# Nanobody variants against a Bacillaceae single-stranded DNA-binding protein

The starting design was a nanobody (VHH) that sat across strands, loops and a helix of its target, a single-stranded DNA-binding protein from Bacillaceae. All structures and rankings here came from computation, not from measurement.

Target sequence: MFNEIMLVGRLTKDPELRYTSDGVPVANVTLAVSRPFKNAAGEVEADFVNCTLWRKTAVNTAEYCEKGSIIGLSGRIQTRQYVNSEGERTFITEVVARSVRFLGESRKAHEPADA

Starting nanobody: QVQLQESGGGLVQPGGSLRLSCAASGFIIRKDVMYWVRQAPEKGLEWVSTIAGIGNTIYYKDSVKGRFTVSRDNAKNTLYLQMNSLKPEDAAQYYCAKDRDDGSTSPYISEETLYRGQGTQVTVSS

This is the structural model for those sequences.
């Protein structure tokens, strides 16, 4: 079945690289995607899309990007659910990145202690 | 074409040491995420360590921390695993591995998510 998404947007903060208990690299980022129109107050609003990057994609994005970096992202929509404190099933929607393209200026050389 | 060649395994007594090597070709290990994994007979793959990023950040499974040391020689495109204070439970076929393209969005360590070499056998016996 079809489950594809493509986004271009700006990172809302520096990517933060983490590792699972089984050593798999992961980064959770939020991408600000501008709407192609202005609201009633004349302002361009953004959609803030939660994205999960795994493995090599997570490492490369953390190495080359910072807050404000423009990236192109392709991936899939994934949902997960949990039971909230009121016993209700709650759904969280996220994008799982398959690939990322860096569309802005290259990040400076990495620090020697960087992951 | 991606190739990984593990070597350096052998038979050692408990408390002994071995150094494994993984020669890589077809990709640049410095720009990739590399893993050491192992497999005992009739068991699934077990994660041992991860080395990622240009800064050589390394993570270890708790049971080997302090005994095993991962390193890379980027000029030789080679990954190493120094294993000290070996225990019978460390006996396994050891593999170096990298992410498969079609497994690169998965949170799991498995044969479906990793590309690995043929492995090298580590045997620990009294």
């Amino acid at each position: 079945m079809f489950n594809e998404i493509m986004l271009v947007g700006r990172l809302t903060k520096d990517p933060e690289l983490r590792y699972t208990s089984d050593g798999v690299p992961v980064a959770n980022v939020t991408l600000a995607v501008s709407r192609p129109f202005k609201n009633a107050a004349g302002e361009v609003e953004a959609d803030f899309v939660n994205c999960t990057l795994w493995r090599k994609t997570a490492v490369n994005t953390a190495e080359y990007c910072e807050k404000g970096s423009i990236i192109g992202l392709s991936g899939r929509i994934q949902t997960r659910q949990y039971v909230n404190s009121e016993g209700e099933r709650t759904f969280i929607t996220e994008v799982v990145a398959r690939s990322v393209r860096f569309l802005g200026e290259s990040r400076k050389a990495h620090e020697p202690a960087d992951a | 074409q991606v190739q990984l060649q593990e070597s350096g395994g052998g038979l050692v007594q408990p408390g002994g040491s071995l150094r494994l090597s993984c020669a890589a070709s077809g990709f640049i290990i410095r720009k990739d995420v590399m893993y050491w994994v192992r497999q005992a007979p009739e068991k699934g793959l077990e994660w041992v360590s991860t080395i990622a990023g240009i800064g050589n950040t390394i993570y270890y499974k708790d049971s080997v921390k302090g005994r095993f040391t991962v390193s890379r020689d980027n000029a030789k495109n080679t990954l190493y695993l120094q294993m000290n204070s070996l225990k019978p439970e460390d006996a396994a076929q050891y593999y170096c591995a990298k992410d498969r393209d079609d497994g690169s969005t998965s949170p799991y360590i498995s044969e479906e998510t990793l590309y690995r070499g043929q492995g090298t056998q580590v045997t620990v016996s009294s």

Residues are numbered sequentially along each chain, not by an antibody scheme.

The binder's CDR3 gathered around target Arg55, which formed a salt bridge with binder Asp99 and hydrogen bonds with binder Thr113 and the backbone of Ser106 and Tyr108. In CDR1, Asp32 paired with target Lys56, and Val33 lay against target Pro25, Lys56 and Val59. In CDR2, Ile54 met target Glu63 and His110, while Tyr59 rested on target Tyr19. Framework Trp47 covered target Asp22 and Gly23.

Each design was built on, and compared with, the best one so far, called the reference.

## 1. A52R + Y59F + Y108F

A52R + Y59F + Y108F ranked lower than the starting design, which remained the reference. In CDR2, Arg52 reached further than alanine, lying against target Val59 and forming a salt bridge with target Glu63. Both phenylalanines kept the contacts of the tyrosines they replaced. However, the pose shifted, and target Lys56 changed its salt-bridge partner from binder Asp32 to Asp101. Accommodating the long arginine may have cost more than its charge pairing returned.

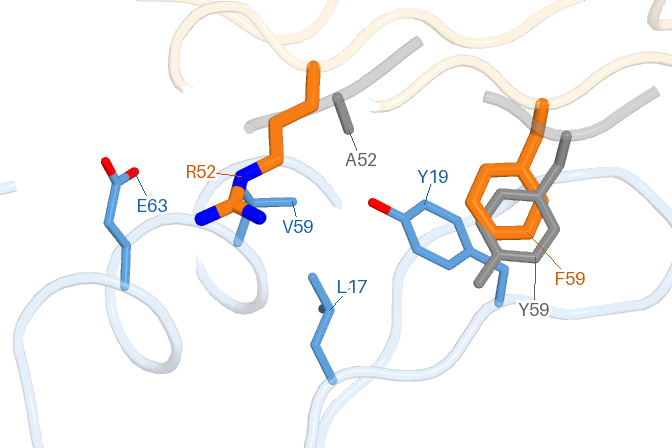
A52R and Y59F near target Tyr19, Val59 and Glu63, with old side chains in gray, new ones in orange and target residues in blue. Only one of the repeated predictions is pictured each time, with dashes for its possible hydrogen bonds; the text goes by what most predictions agree on, which may be fewer bonds.

## 2. G103N + T113V

G103N + T113V was favored by the calculation and became the reference. In CDR3, Gly103 had only grazed target Arg55, whereas Asn103 lay against target Arg98. Val113, lacking threonine's hydroxyl, gave up a hydrogen bond to target Arg55. Elsewhere, binder Thr50 and Thr57 settled onto target Tyr19, and the backbone of binder Ile54 bonded to target Glu63. These gains plausibly outweighed the lost bond, though neither mutation was tested alone.

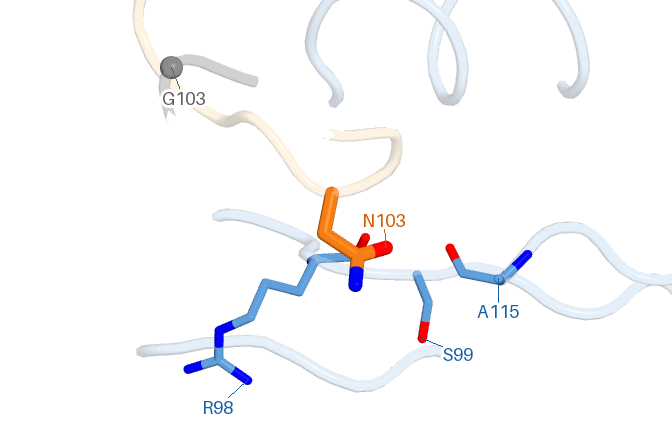
G103N beside target Arg98, Ser99 and Ala115, with the old binder laid onto the new pose.

## 3. V33I + N56G + T105P

The predicted effect of V33I + N56G + T105P was positive, and all three mutations were carried forward. In the reference, binder Val33 contacted target Lys56 and Val59. Isoleucine, one carbon larger, also reached target Pro25 and Arg55, suggesting a fuller fit against their aliphatic parts. Gly56 in CDR2 merely brushed target Glu63.

In CDR3, Thr105 had hydrogen-bonded to target Arg76 and touched target Val96 and Arg98. Pro105 instead rested on target Trp54, and proline rings often pair well with aromatic faces. Binder Asp102 gained a backbone-to-backbone hydrogen bond with target Lys56, and binder Asp101 a salt bridge with target Arg98, while some packing on target Tyr19 and Val24 was lost.

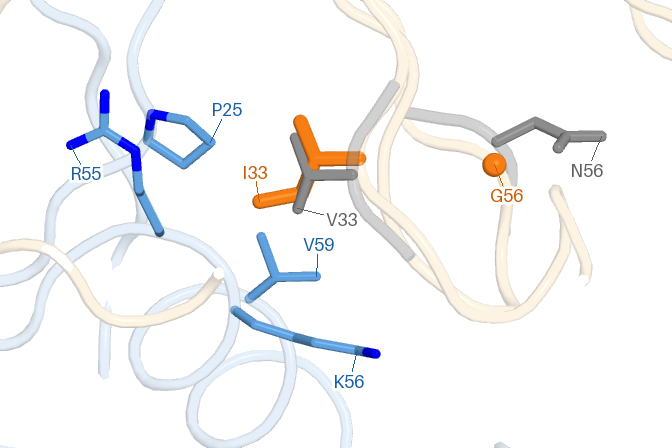
V33I and N56G, shown with target Pro25, Arg55, Lys56 and Val59.

## 4. R30L + P107N

R30L + P107N was predicted to be strongly deleterious and was not kept. In CDR1, Leu30 lost the contact arginine had made with target Ala113. In CDR3, Pro107 had lain against target Thr20 and Trp54, its backbone hydrogen-bonded to the threonine; Asn107 retained only the tryptophan contact. The backbone bond from binder Ile109 to target Asp22 also disappeared. Proline's rigidity may have held this stretch in place, and new hydrogen bonds to target Arg55 did not compensate.

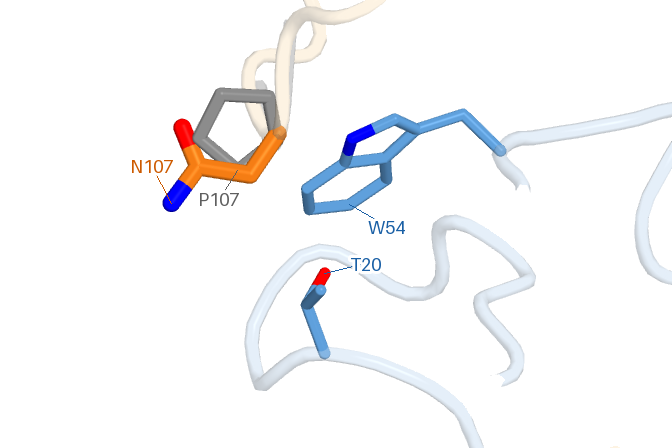
P107N next to target Thr20 and Trp54.

## 5. D101Y + Y108R

D101Y + Y108R was predicted to be roughly neutral, so the reference stayed. Tyr101 gave up the aspartate's salt bridge with target Arg98, while Arg108 formed one with target Asp22 and kept its backbone bond to target Arg55. Binder Asp102 lost its salt bridge with target Lys56 but gained backbone bonding to target Thr57. Gains and losses within CDR3 appeared to cancel.

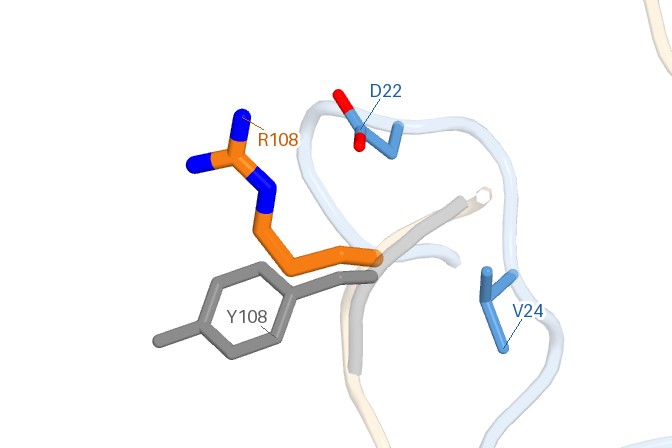
Y108R with target Asp22 and Val24.

## 6. Y59K + D102R + Y108D

Y59K + D102R + Y108D ranked higher and became the new reference. Binder Asp102 had formed a salt bridge with target Lys56, and arginine put a like charge there instead. Yet Arg102 kept the packing and backbone bond with that lysine, extended the backbone pairing to target Thr57, and reached target Ala115, lying against it and hydrogen-bonding to its backbone. That reach may have offset the repulsion.

Binder Lys59 still lay on target Tyr19, and binder Asp108 kept the backbone bond to target Arg55, whose charge may suit an acidic neighbor. The salt bridge from binder Asp101 to target Arg98 was lost, as were backbone bonds to target Thr20 and Asp22. The gain could not be assigned to any one mutation.

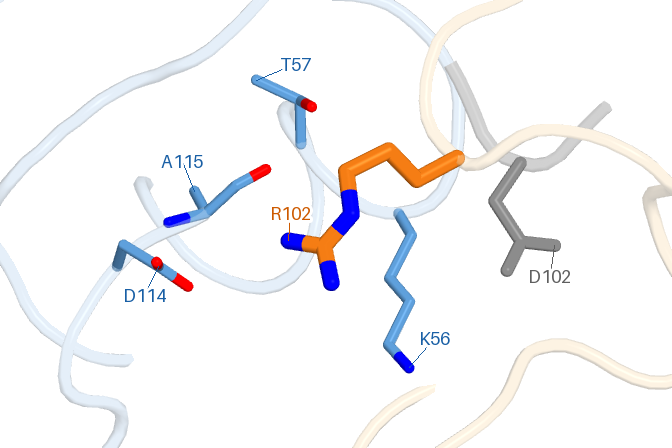
D102R among target Lys56, Thr57, Asp114 and Ala115.

## 7. D32A + G53R

The calculation strongly disfavored D32A + G53R, and both mutations were dropped. Binder Asp32 had only slight contact with target Lys56, but alanine removed both that contact and a complementary charge. In CDR2, Arg53 hydrogen-bonded to target Asn60, while neighboring Ile54 lost its backbone bond to target Glu63. Binder Arg102 also lost its packing and backbone bond with target Lys56. A long side chain in place of glycine may have disturbed the fit along the target helix.

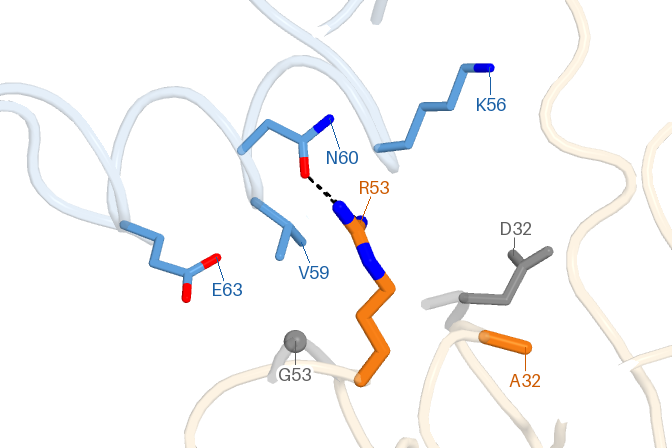
G53R and D32A near target Lys56, Val59, Asn60 and Glu63.

## 8. I54H + S104I + I109G

I54H + S104I + I109G had a negative predicted effect, leaving the reference unchanged. His54 preserved the backbone bond to target Glu63. Binder Ser104 had lain against target Arg55 and bonded to it through its backbone, whereas the bulkier Ile104 only skimmed target Val96 and Ala97. Gly109 had no side chain to rest on target Asp22. The pose moved and binder Arg102 lost its backbone pairing with the target, suggesting that CDR3 was less well seated.

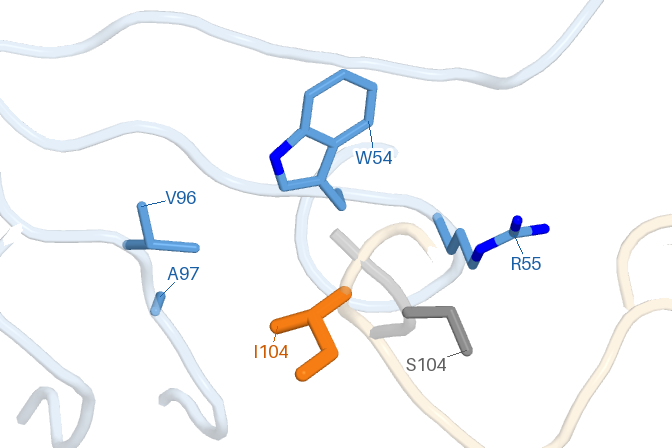
S104I with target Trp54, Arg55, Val96 and Ala97.

## 9. I54V + N103D + P105L

I54V + N103D + P105L ranked far below the reference and was set aside. Val54 kept the backbone bond to target Glu63. Asp103 formed a salt bridge with target Arg98, replacing asparagine's packing and its hydrogen bond to that residue's backbone. Leu105 bonded to target Trp54 through its backbone, but its packing moved to target Arg76 and Val96. Binder Arg102 again lost its backbone pairing with target Lys56 and Thr57. The loop's shape may have mattered more than the added charge pair.

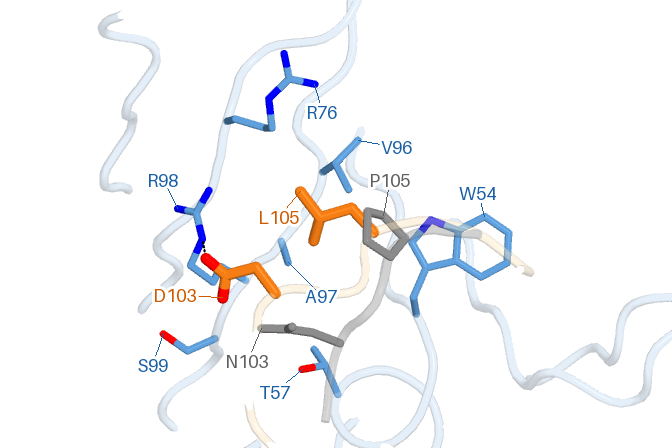
P105L and N103D near target Trp54, Arg76, Val96 and Arg98.

## 10. K59Y + I109V + V113T

The predicted effect of K59Y + I109V + V113T was strongly negative, and the reference stood. Tyr59 lay on target Tyr19, as lysine had. The shorter Val109 scarcely reached target Asp22, and Thr113 did not recover the hydrogen bond to target Arg55 seen in the starting design. Binder Arg102 also stopped packing against target Ala115. These modest changes did not explain so large a drop.

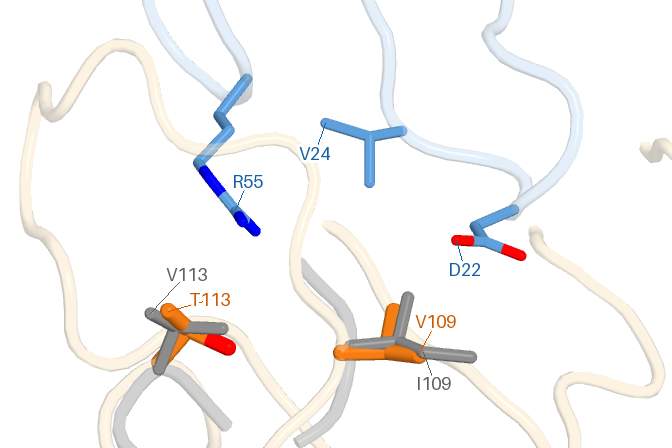
I109V and V113T with target Asp22, Val24 and Arg55.

## 11. G53F + R102M + V113D

G53F + R102M + V113D was disfavored and was not carried forward. Neither Phe53 nor Asp113 made a lasting contact with the target. Met102 lay against target Arg55, giving up arginine's contacts with target Lys56, Thr57 and Ala115; its side chain is long but cannot donate hydrogen bonds. Binder Ile54 gained packing on the target helix but lost its bond to target Glu63, and binder Asn103 lost its bond to target Arg98. Trading hydrogen bonds for packing seemed a poor exchange on this polar surface.

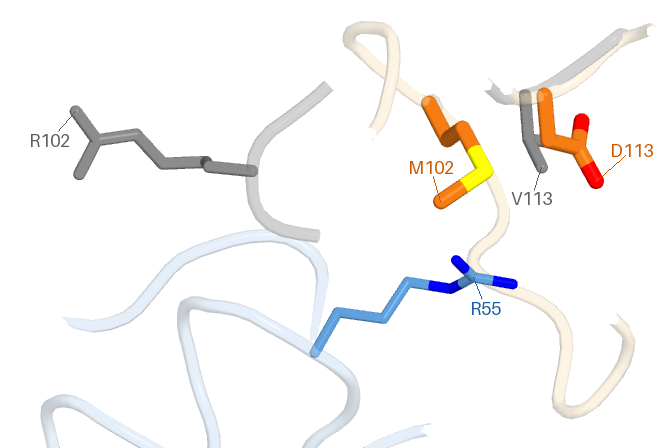
R102M and V113D around target Arg55, with the old binder laid onto the new pose.

## 12. I33W + P105V

I33W + P105V was predicted to be highly deleterious, and the reference was retained. No reliable pose emerged, so the new contacts were unknown. Binder Ile33 had fitted among target Pro25, Arg55, Lys56 and Val59, a space probably too small for tryptophan. Val105 also removed the proline ring that had rested on target Trp54, so either mutation could have contributed.

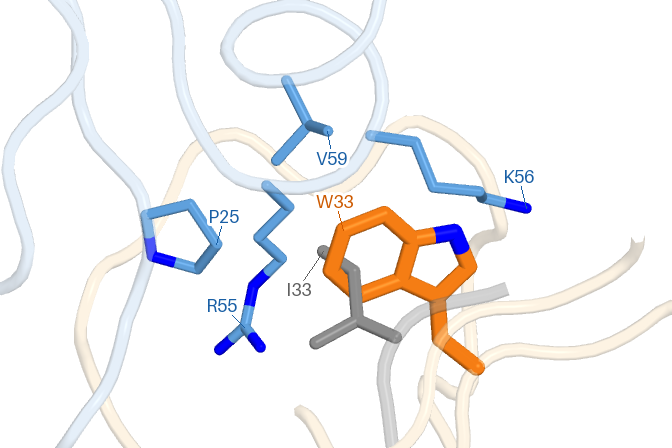
I33W with target Pro25, Arg55, Lys56 and Val59.

## 13. D101R + S106K + D108E

D101R + S106K + D108E ranked much lower and was discarded. The binder could not be placed with confidence. In the reference, all three CDR3 positions lay near target Arg55, with binder Ser106 and Asp108 bonded to it through their backbones. Longer side chains, two of them positive, may have crowded or repelled that arginine.

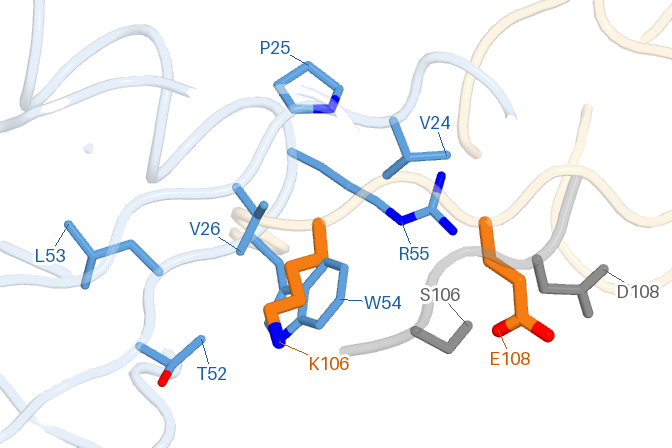
S106K and D108E near target Val24, Pro25, Trp54 and Arg55, with the variant laid onto the reference pose.

## 14. K59M + R102H

The calculation disfavored K59M + R102H, so neither mutation was kept. Met59 rested on target Tyr19, like every residue tried at that position. His102 retained the packing and backbone bond with target Lys56 but lost the contacts with target Thr57 and Ala115, consistent with its shorter reach. A new hydrogen bond from binder Asn103 to target Thr57, and contact between binder Trp47 and target Ser21, apparently did not make up the difference.

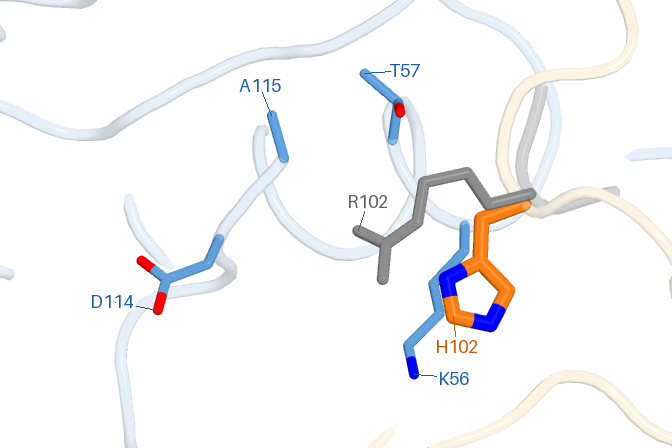
R102H beside target Lys56, Thr57, Asp114 and Ala115.

## 15. Y35D + R102T + V113E

Y35D + R102T + V113E had a large negative predicted effect and did not replace the reference. Its pose was too uncertain to assign contacts. Binder Tyr35 had lightly touched target Gly23, Val24, Pro25 and Arg55, and binder Val113 had grazed the same arginine. Acids at these positions may have been costly to shield from water, and Thr102 was probably too short to reach target Ala115.

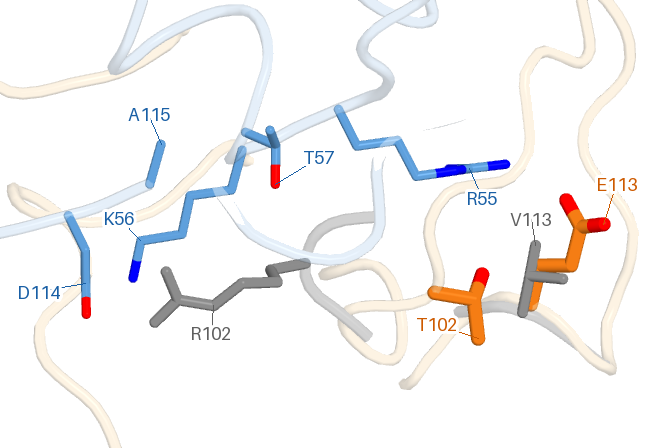
R102T and V113E near target Arg55, Lys56, Thr57 and Ala115, with the variant laid onto the reference pose.

## The highest-ranked design

Design 6 ranked best overall, far above the start, and its interface was predicted with confidence. It carried V33I + N56G + Y59K + D102R + G103N + T105P + Y108D + T113V.

Final sequence: QVQLQESGGGLVQPGGSLRLSCAASGFIIRKDIMYWVRQAPEKGLEWVSTIAGIGGTIKYKDSVKGRFTVSRDNAKNTLYLQMNSLKPEDAAQYYCAKDRDRNSPSPDISEEVLYRGQGTQVTVSS

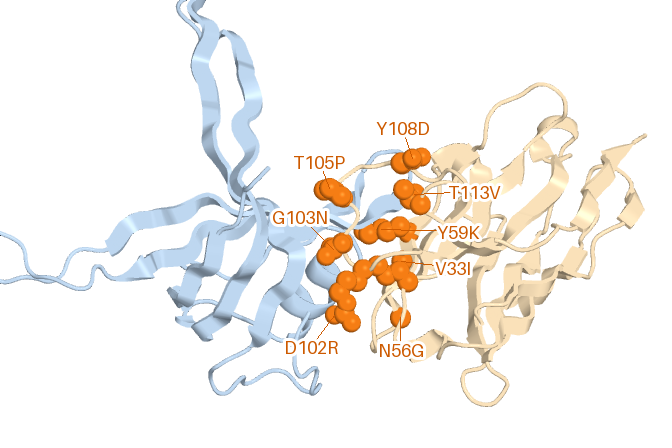
The whole final complex, with the target in pale blue, the binder in pale orange and side chains that differ from the start as orange spheres.

## What the predictions favored

The predictions favored a CDR3 that surrounded target Arg55, using an acid at binder position 99 and the backbone at 104, 106 and 108. Small serines suited 104 and 106, while 108 kept its bond with several different side chains. Prolines at 105 and 107 lay against target Trp54, and asparagine at 103 against target Arg98. Arginine at 102 paired its backbone with target Lys56 and Thr57 while reaching target Ala115.

Around this core, the preferred design had isoleucine at binder position 33 against target Pro25 and Val59, and another at 109 against target Asp22. Binder Trp47 and Thr50 met target Gly23, binder Lys59 lay on target Tyr19, and the backbone of binder Ile54 bonded to target Glu63.

Because mutations came in groups, these preferences remain inferences. The calculations argued against large side chains at binder positions 33, 52 and 53, added positive charge near target Arg55, replacing either CDR3 proline, and shortening binder residues 102 or 109. They also disfavored designs that gained a salt bridge while shifting the pose or losing the backbone pairing with the target helix.